Mutating an antibody against 2-hydroxymuconate tautomerase

The antibody Fv studied here covers a mostly helical surface of 2-hydroxymuconate tautomerase from Pseudomonadota, where nonpolar side chains lie among arginines and acidic residues. All structures and binding effects are computed predictions, not measurements.

Target sequence: MPGITLKISGEPNAELVRRVVPAITALTCEVLEKRPDQTVVVLDFVPHAHWFIHGRSLVEHGLNAFRLEVTVTDETNTKTQKARFHREAYGLLAELIGDLHAHSNVHVIDCRAGAYGYGGVTQEYRYQRG

Starting antibody: VH: QVQLQESGPGLVKPSETLSLTCTVSGFSLSNYFLHWVRQAPGKGLEWLGVIFVGFGAYYNTPFTSRLTISVDTSKNQFSLKLSSVTAADTAVYYCARSRYTPFDHWGQGTLVTVSS VL: EIVLTQSPDFQSVTPKEKVTITCRASQSVRKSLHWYQQKPDQSPKLLIKHANKLMSGIPSRFSGSGSGTDFTLTINSLEAEDAATYYCQQTQHDPYTFGQGTKLEIK

Structure prediction before any mutation:
């Protein structure tokens, strides 16, 4: 695990999915030093008319947007790794999506090992087993 | 230093399978989109398809029934197989990489002639 | 599939002149339009990505502009080494497609 949740403005687009999912997975694993076989991506498309910035929809702005959230175990990533990820993830999605509103955002969320997990066990339990 | 190099037979008989390998160095195959492009003599560039390690390949429509792209990460190689070739498949074949969309590094190209 | 039509197909040019090459897309490709240079017996070389972003190591005499369907590559003061075939490429839609090419020769 890391867990990746990505919202992209617009209608479902298989061409964009084909490009985005491999690229964001690879970037997360390279920059945040995570395993690809343990990386989960949940991707959602949100219509431009339902996405608001400064009270105006993306239809009114004439732009696209994204929201990227990546959950990681706390204390496993440095500030330098996170800063690089913010910069490179934004750049990646700007190239793949295009015409982004500047308020498109990236969140790297530090999770306490005892507070999250998968398969019914915490990350703290998996860490102590080795 | 990023390098890509195509290799394989320069002559292939009609109806047989064209098989090429791209050997890479200076980067991890797992972090890039890996492309095949061809150029018939005196003609323009034609994109054949792409693969990303751990995800499926995507092929240009005319080639979906004949083309297979595969990767061998242990050998730093990715490969092209094009079945049932005809003279129309005579071309210089290039491998290329992209991080996102544009192709920033290309192999030197290899000419494949389909002839009896 | 998106057809890219370049103009002109061929141009013979004098050194130091300004050269303009156009690329028209059959439908909008937004800014996902890239320019390559190919010299004889060489592989293509990426010059400009995303319509107007010059690649590192490419001389500043090259520039690109456009969005949507109409794009331009400009060489402000042609050098002899710029004799080559130039291709536009779109990556907005699958499959990726290239223009037919524009060959520049030196007079």
């Amino acid at each position: 695990m890391p867990g990746i949740t990505l919202k992209i403005s617009g209608e479902p687009n298989a061409e964009l999915v084909r490009r985005v999912v491999p690229a964001i997975t690879a970037l997360t694993c390279e920059v945040l030093e995570k395993r690809p076989d343990q990386t989960v991506v949940v991707l959602d498309f949100v219509p431009h008319a339902h996405w608001f910035i400064h009270g105006r929809s993306l239809v009114e702005h004439g732009l696209n947007a994204f929201r990227l959230e990546v959950t990681v175990t706390d204390e496993t990533n440095t500030k330098t790794q996170k800063a690089r990820f913010h910069r490179e993830a934004y750049g990646l999605l700007a190239e793949l999506i295009g015409d982004l509103h500047a308020h498109s955002n990236v969140h790297v969320i530090d999770c306490r090992a005892g507070a999250y997990g998968y398969g019914g066990v915490t990350q703290e339990y998996r860490y102590q087993r080795g | 230093q990023v390098q890509l190099q195509e290799s394989g037979p320069g002559l292939v008989k009609p109806s047989e399978t064209l098989s090429l390998t791209c050997t890479v160095s200076g980067f991890s195959l797992s972090n890039y989109f890996l492309h095949w492009v061809r150029q018939a003599p005196g003609k323009g560039l034609e994109w054949l398809g792409v693969i990303f390690v751990g995800f499926g390949a995507y092929y240009n429509t005319p080639f979906t029934s004949r083309l297979t792209i595969s990767v061998d990460t242990s050998k730093n190689q990715f490969s092209l197989k094009l079945s049932s070739v005809t003279a129309a498949d005579t071309a210089v074949y290039y491998c290329a990489r992209s991080r996102y969309t544009p192709f920033d590094h290309w192999g030197q190209g290899t000419l494949v002639t389909v002839s009896s | 599939e998106i057809v890219l039509t370049q103009s002109p197909d061929f141009q013979s040019v004098t050194p130091k002149e300004k050269v303009t090459i156009t690329c028209r897309a059959s439908q909008s490709v937004r800014k996902s339009l890239h320019w390559y240079q190919q010299k004889p017996d060489q592989s293509p070389k990426l010059l400009i990505k995303h319509a107007n972003k010059l690649m590192s190591g490419i001389p500043s005499r090259f520039s690109g502009s456009g969005s949507g369907t109409d794009f331009t590559l400009t060489i402000n003061s042609l050098e002899a080494e710029d004799a080559a075939t130039y291709y536009c490429q779109q990556t907005q839609h699958d499959p990726y497609t290239f223009g037919q090419g524009t060959k520049l020769e030196i007079k």

Numbering is sequential along each chain. Each variant is built on, and compared with, the best design so far, called the parent sequence.

Problem: Heavy-chain Y100, in CDR-H3, rests against target L92 and E95. How does Y100->L change affinity for the target?

Solution: It is predicted to raise it, and the variant becomes the parent sequence. Leucine touches the same residues. Elsewhere, light-chain Y96 gains a hydrogen bond to target R18, while light-chain K49 loses its salt bridge to target E95. A smaller aliphatic side chain may fit this helix better than a phenol ring.

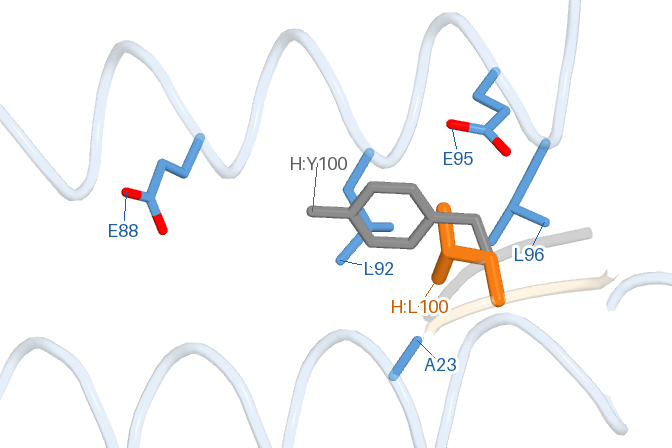
Heavy-chain Y100->L, with the old side chain gray, the new one orange, and target A23, E88, L92, E95 and L96 blue. Dashes in these pictures mark polar contacts in a single prediction; the text counts only contacts that most of the models share.

Problem: In CDR-H3, heavy-chain L100 touches target L92 and E95, while heavy-chain F103 has no lasting target contact. If we make L100->Y and F103->L, do we lose affinity?

Solution: Yes, predicted affinity falls sharply, so neither mutation is kept. Tyrosine touches only target L92, and heavy-chain L103 stays out of contact. Heavy-chain F33 picks up target A23, but light-chain Y96 loses its bond to target R18. Tyrosine's bulk, altered support for the loop, or both could be responsible.

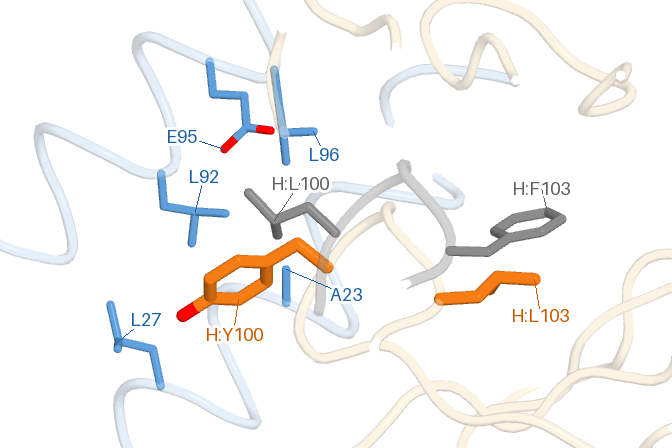
Heavy-chain L100->Y and F103->L, with target A23, L27, L92, E95 and L96.

Problem: Heavy-chain L100 lies against target L92 and E95. Would L100->V help or hurt the interaction with the target?

Solution: Neither, really, according to the prediction, and leucine stays. Valine trades those contacts for one with target L96, suggesting that this patch accommodates compact aliphatic side chains in more than one way.

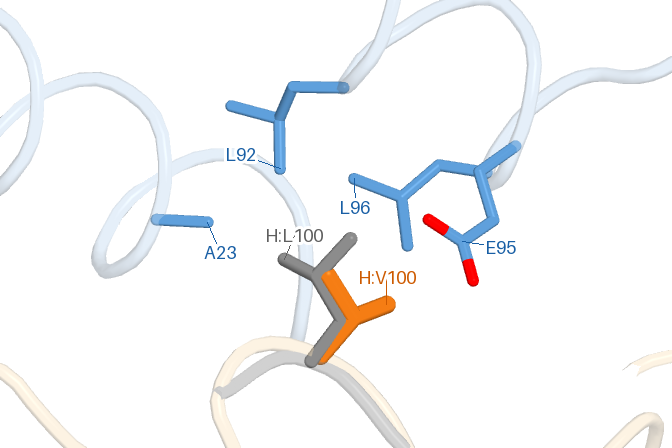
Heavy-chain L100->V, with target A23, L92, E95 and L96.

Problem: Heavy-chain R99, in CDR-H3, forms a salt bridge with target E30. Light-chain D94, in CDR-L3, forms salt bridges with target R18 and R19, and meets target E15 through packing and a backbone hydrogen bond despite their like charges. Say we engineer R99->N and D94->H into the binder. Gain, loss, or no real change in binding?

Solution: A large predicted loss, and the parent sequence stands. The antibody can no longer be placed reliably on the target, so its new contacts are unknown. Removing complementary charges is the likely cause, though neither mutation can be blamed individually.

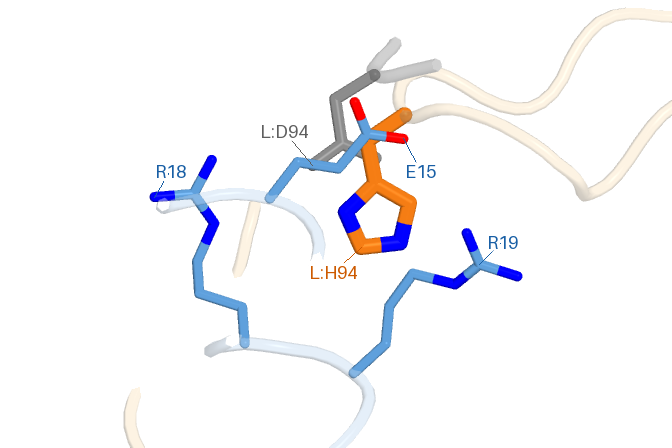
Light-chain D94->H, with target E15, R18 and R19.

Problem: Heavy-chain S98, in CDR-H3, makes no consistent target contact. In the computational model, does S98->A tighten or loosen the complex?

Solution: It loosens the modelled complex, so serine stays. Alanine makes no consistent contact either, and heavy-chain L100 additionally reaches target L96. These contacts do not explain the loss; perhaps the serine hydroxyl helps shape the loop.

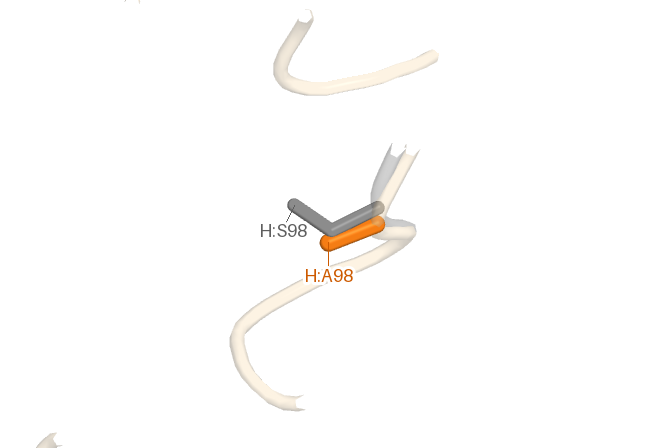
Heavy-chain S98->A, with no target residue near enough to draw.

Problem: In CDR-H2, heavy-chain V53 has no lasting target contact, while heavy-chain F55 covers target V21, P22 and T25. How do V53->A and F55->Y together change affinity?

Solution: They are predicted to raise it, and both enter the parent sequence. Tyrosine still covers target V21 and P22 and now hydrogen-bonds to T25. Heavy-chain A53 stays out of contact, and heavy-chain L100 gains target L96. The benefit could come from the hydrogen bond or from the loop settling around a smaller residue; this variant cannot separate them.

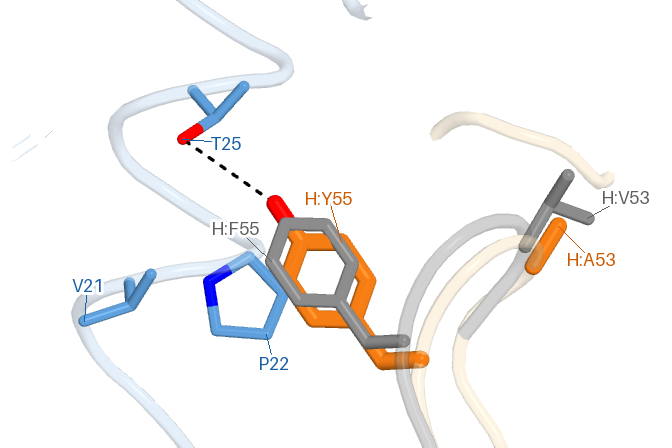
Heavy-chain F55->Y and V53->A, with target V21, P22 and T25.

Problem: Heavy-chain F33, in CDR-H1, presses against target R19 and P22. Light-chain R30, in CDR-L1, forms a salt bridge with target D99 and a hydrogen bond to the backbone of target I97. If we make F33->V and R30->F, do we lose affinity?

Solution: Yes, computed affinity drops steeply, and the variant is discarded. Its placement is too uncertain to assign contacts. Valine lacks the broad aromatic face, and phenylalanine cannot form a salt bridge, so either mutation or both may do the damage.

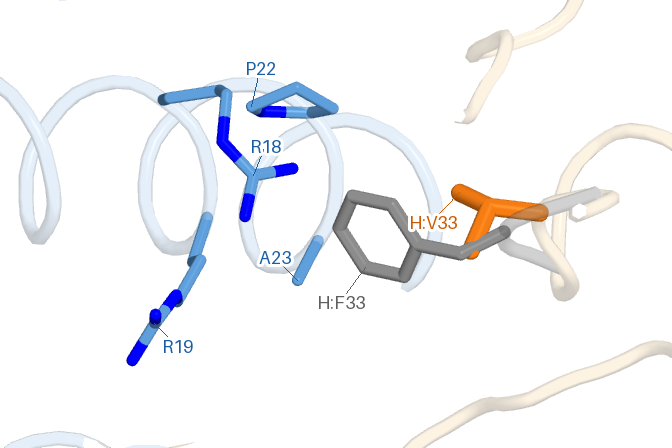
Heavy-chain F33->V overlaid on the parent sequence's pose, with target R18, R19, P22 and A23.

Problem: Heavy-chain Y55 lies on target V21 and P22 and hydrogen-bonds to T25. Would Y55->F help or hurt the interaction?

Solution: Neither, really: predicted binding is about the same, and tyrosine stays. Phenylalanine touches the same residues without the hydrogen bond. The hydroxyl thus seems dispensable, which points to heavy-chain V53->A as the likelier source of the earlier gain.

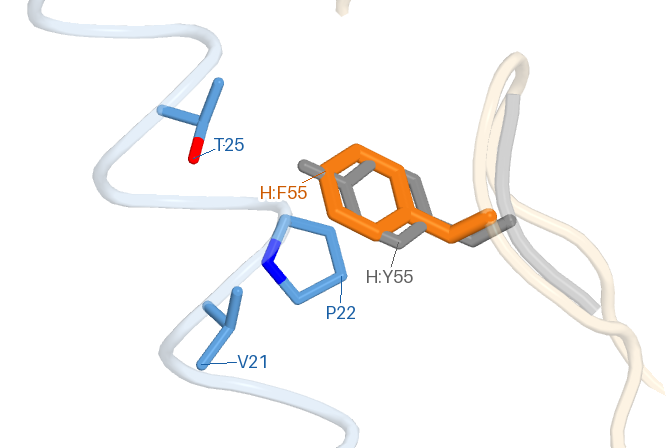
Heavy-chain Y55->F, with target V21, P22 and T25.

Problem: Heavy-chain P102, in CDR-H3, only grazes target E95. Say we engineer P102->T into the binder. Gain, loss, or no real change in binding?

Solution: A predicted gain, and the mutation joins the parent sequence. Threonine has no persistent target contact, so the contacts offer no explanation. Releasing proline's backbone constraint may let the loop sit more favorably.

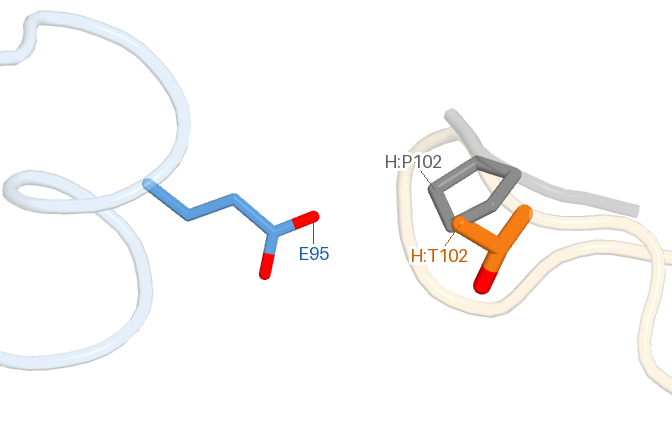
Heavy-chain P102->T, with target E95.

Problem: Heavy-chain F52, in CDR-H2, sits on target P22 and A26, and light-chain R30 pairs with target D99. In the computational model, do F52->W and R30->K tighten or loosen the complex?

Solution: They loosen the modelled complex and are dropped. Tryptophan keeps the old contacts and adds target A23, while lysine preserves the salt bridge, so no missing contact accounts for the result. The larger ring may crowd the helix, or lysine may pair less well than arginine.

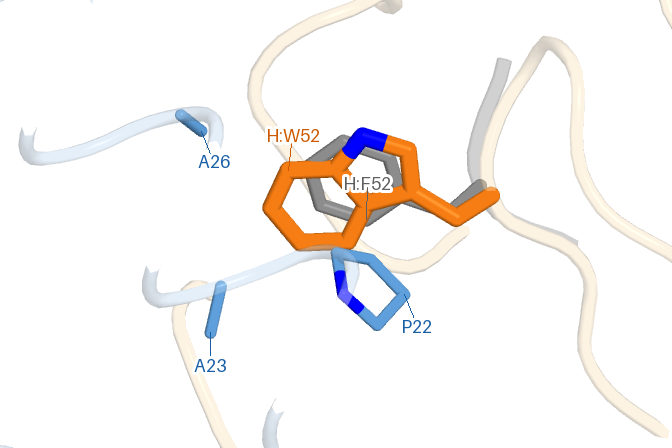
Heavy-chain F52->W, with target P22, A23 and A26.

Problem: In CDR-L3, light-chain H93 brushes target E15 and R19, and light-chain Y96 leans on target R19. How do H93->K and Y96->G change affinity?

Solution: They are expected to lower it, and the parent sequence is unchanged. Lysine brushes the same residues, while glycine loses the contact. Removing the ring beside target R19 is a plausible cause, though a positive charge near that arginine could also contribute.

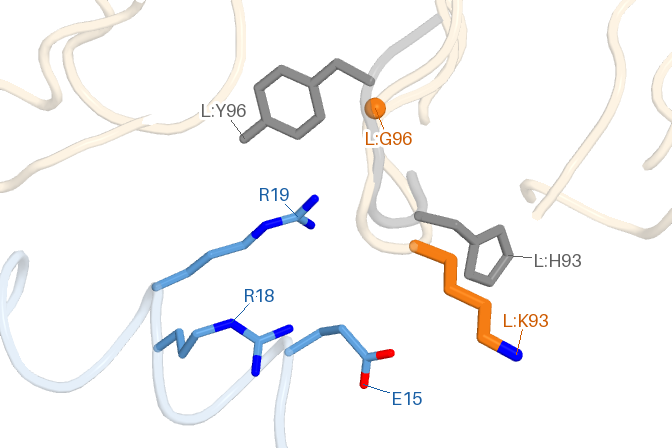
Light-chain H93->K and Y96->G, with target E15, R18 and R19.

Problem: Heavy-chain Y58, in CDR-H2, rests against target R18. If we make Y58->L, do we lose affinity?

Solution: No, predicted affinity is roughly kept, and without a clear gain tyrosine stays. Leucine also rests against target R18, suggesting that nonpolar bulk is enough here.

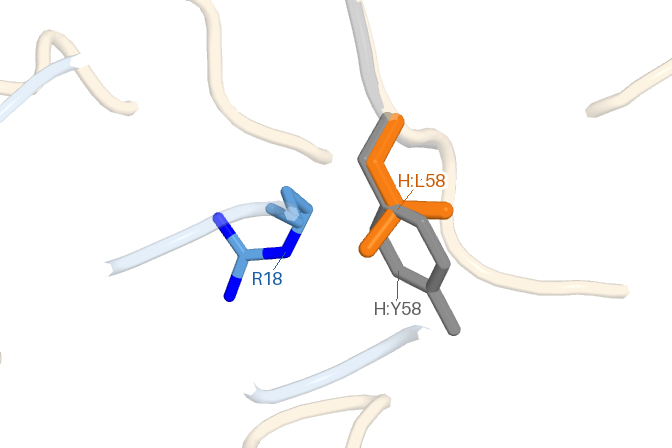
Heavy-chain Y58->L, with target R18.

Problem: Heavy-chain L100 now contacts target L92, E95 and L96. Would L100->Y, on its own, help or hurt the interaction?

Solution: It is predicted to hurt greatly, so leucine remains. Tyrosine keeps target L92 and E95 but exchanges L96 for A23. Since leucine and valine perform alike, the ring is probably too bulky to sit well here.

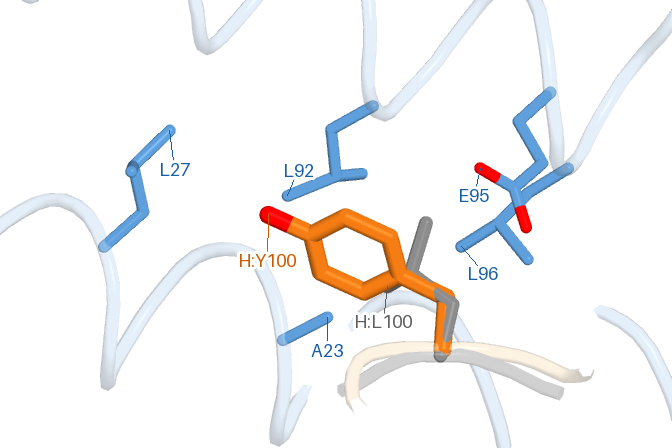
Heavy-chain L100->Y, with target A23, L27, L92, E95 and L96.

Problem: In the current parent sequence, heavy-chain Y55 touches target P22. Say we engineer Y55->L into the binder. Gain, loss, or no real change in binding?

Solution: A large computed loss, and tyrosine is retained. Leucine still touches target P22, so the contact partner does not explain it. Because phenylalanine is tolerated earlier, the likely need is a flat aromatic face against the proline ring.

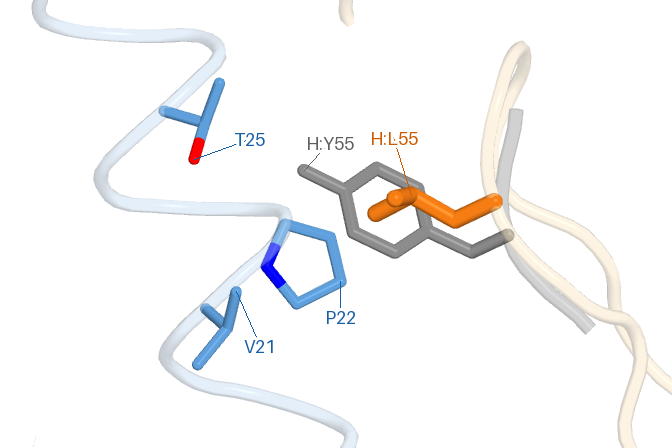
Heavy-chain Y55->L, with target V21, P22 and T25.

The best design overall carries heavy-chain V53->A, F55->Y, Y100->L and P102->T, with the light chain unchanged. It is predicted to bind far better than the starting antibody, and its interface is modelled with confidence.

Final antibody: VH: QVQLQESGPGLVKPSETLSLTCTVSGFSLSNYFLHWVRQAPGKGLEWLGVIFAGYGAYYNTPFTSRLTISVDTSKNQFSLKLSSVTAADTAVYYCARSRLTTFDHWGQGTLVTVSS VL: EIVLTQSPDFQSVTPKEKVTITCRASQSVRKSLHWYQQKPDQSPKLLIKHANKLMSGIPSRFSGSGSGTDFTLTINSLEAEDAATYYCQQTQHDPYTFGQGTKLEIK

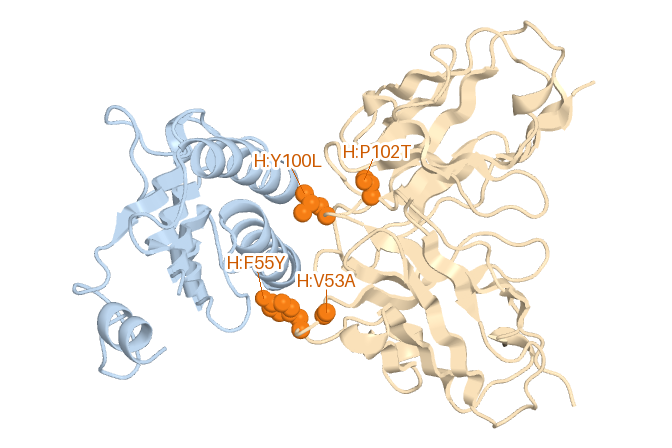
The final complex, with the target pale blue, the binder pale orange, and side chains that differ from the start as orange spheres.

The predictions favor a binder that matches each patch of this target in shape. Against target L92, E95 and L96, heavy-chain position 100 does best with leucine or valine rather than tyrosine. Around target P22 lie heavy-chain F33, F52 and Y55; the case for an aromatic ring is clearest at position 55, where phenylalanine also serves and leucine should be avoided. Heavy-chain position 58 accepts tyrosine or leucine. Among positions without lasting target contact, the predictions favor heavy-chain S98, T102 and probably A53.

They also favor keeping complementary charges: heavy-chain R99 opposite target E30, light-chain R30 opposite target D99, and light-chain D94 beside target R18 and R19, with light-chain Y96 resting on the latter. Light-chain H50 and T91 add hydrogen bonds to target E95 and R19, respectively, but are untested. Removing those charges, shrinking heavy-chain F33 or light-chain Y96, and enlarging heavy-chain F52 all look risky, although that evidence comes only from paired mutations.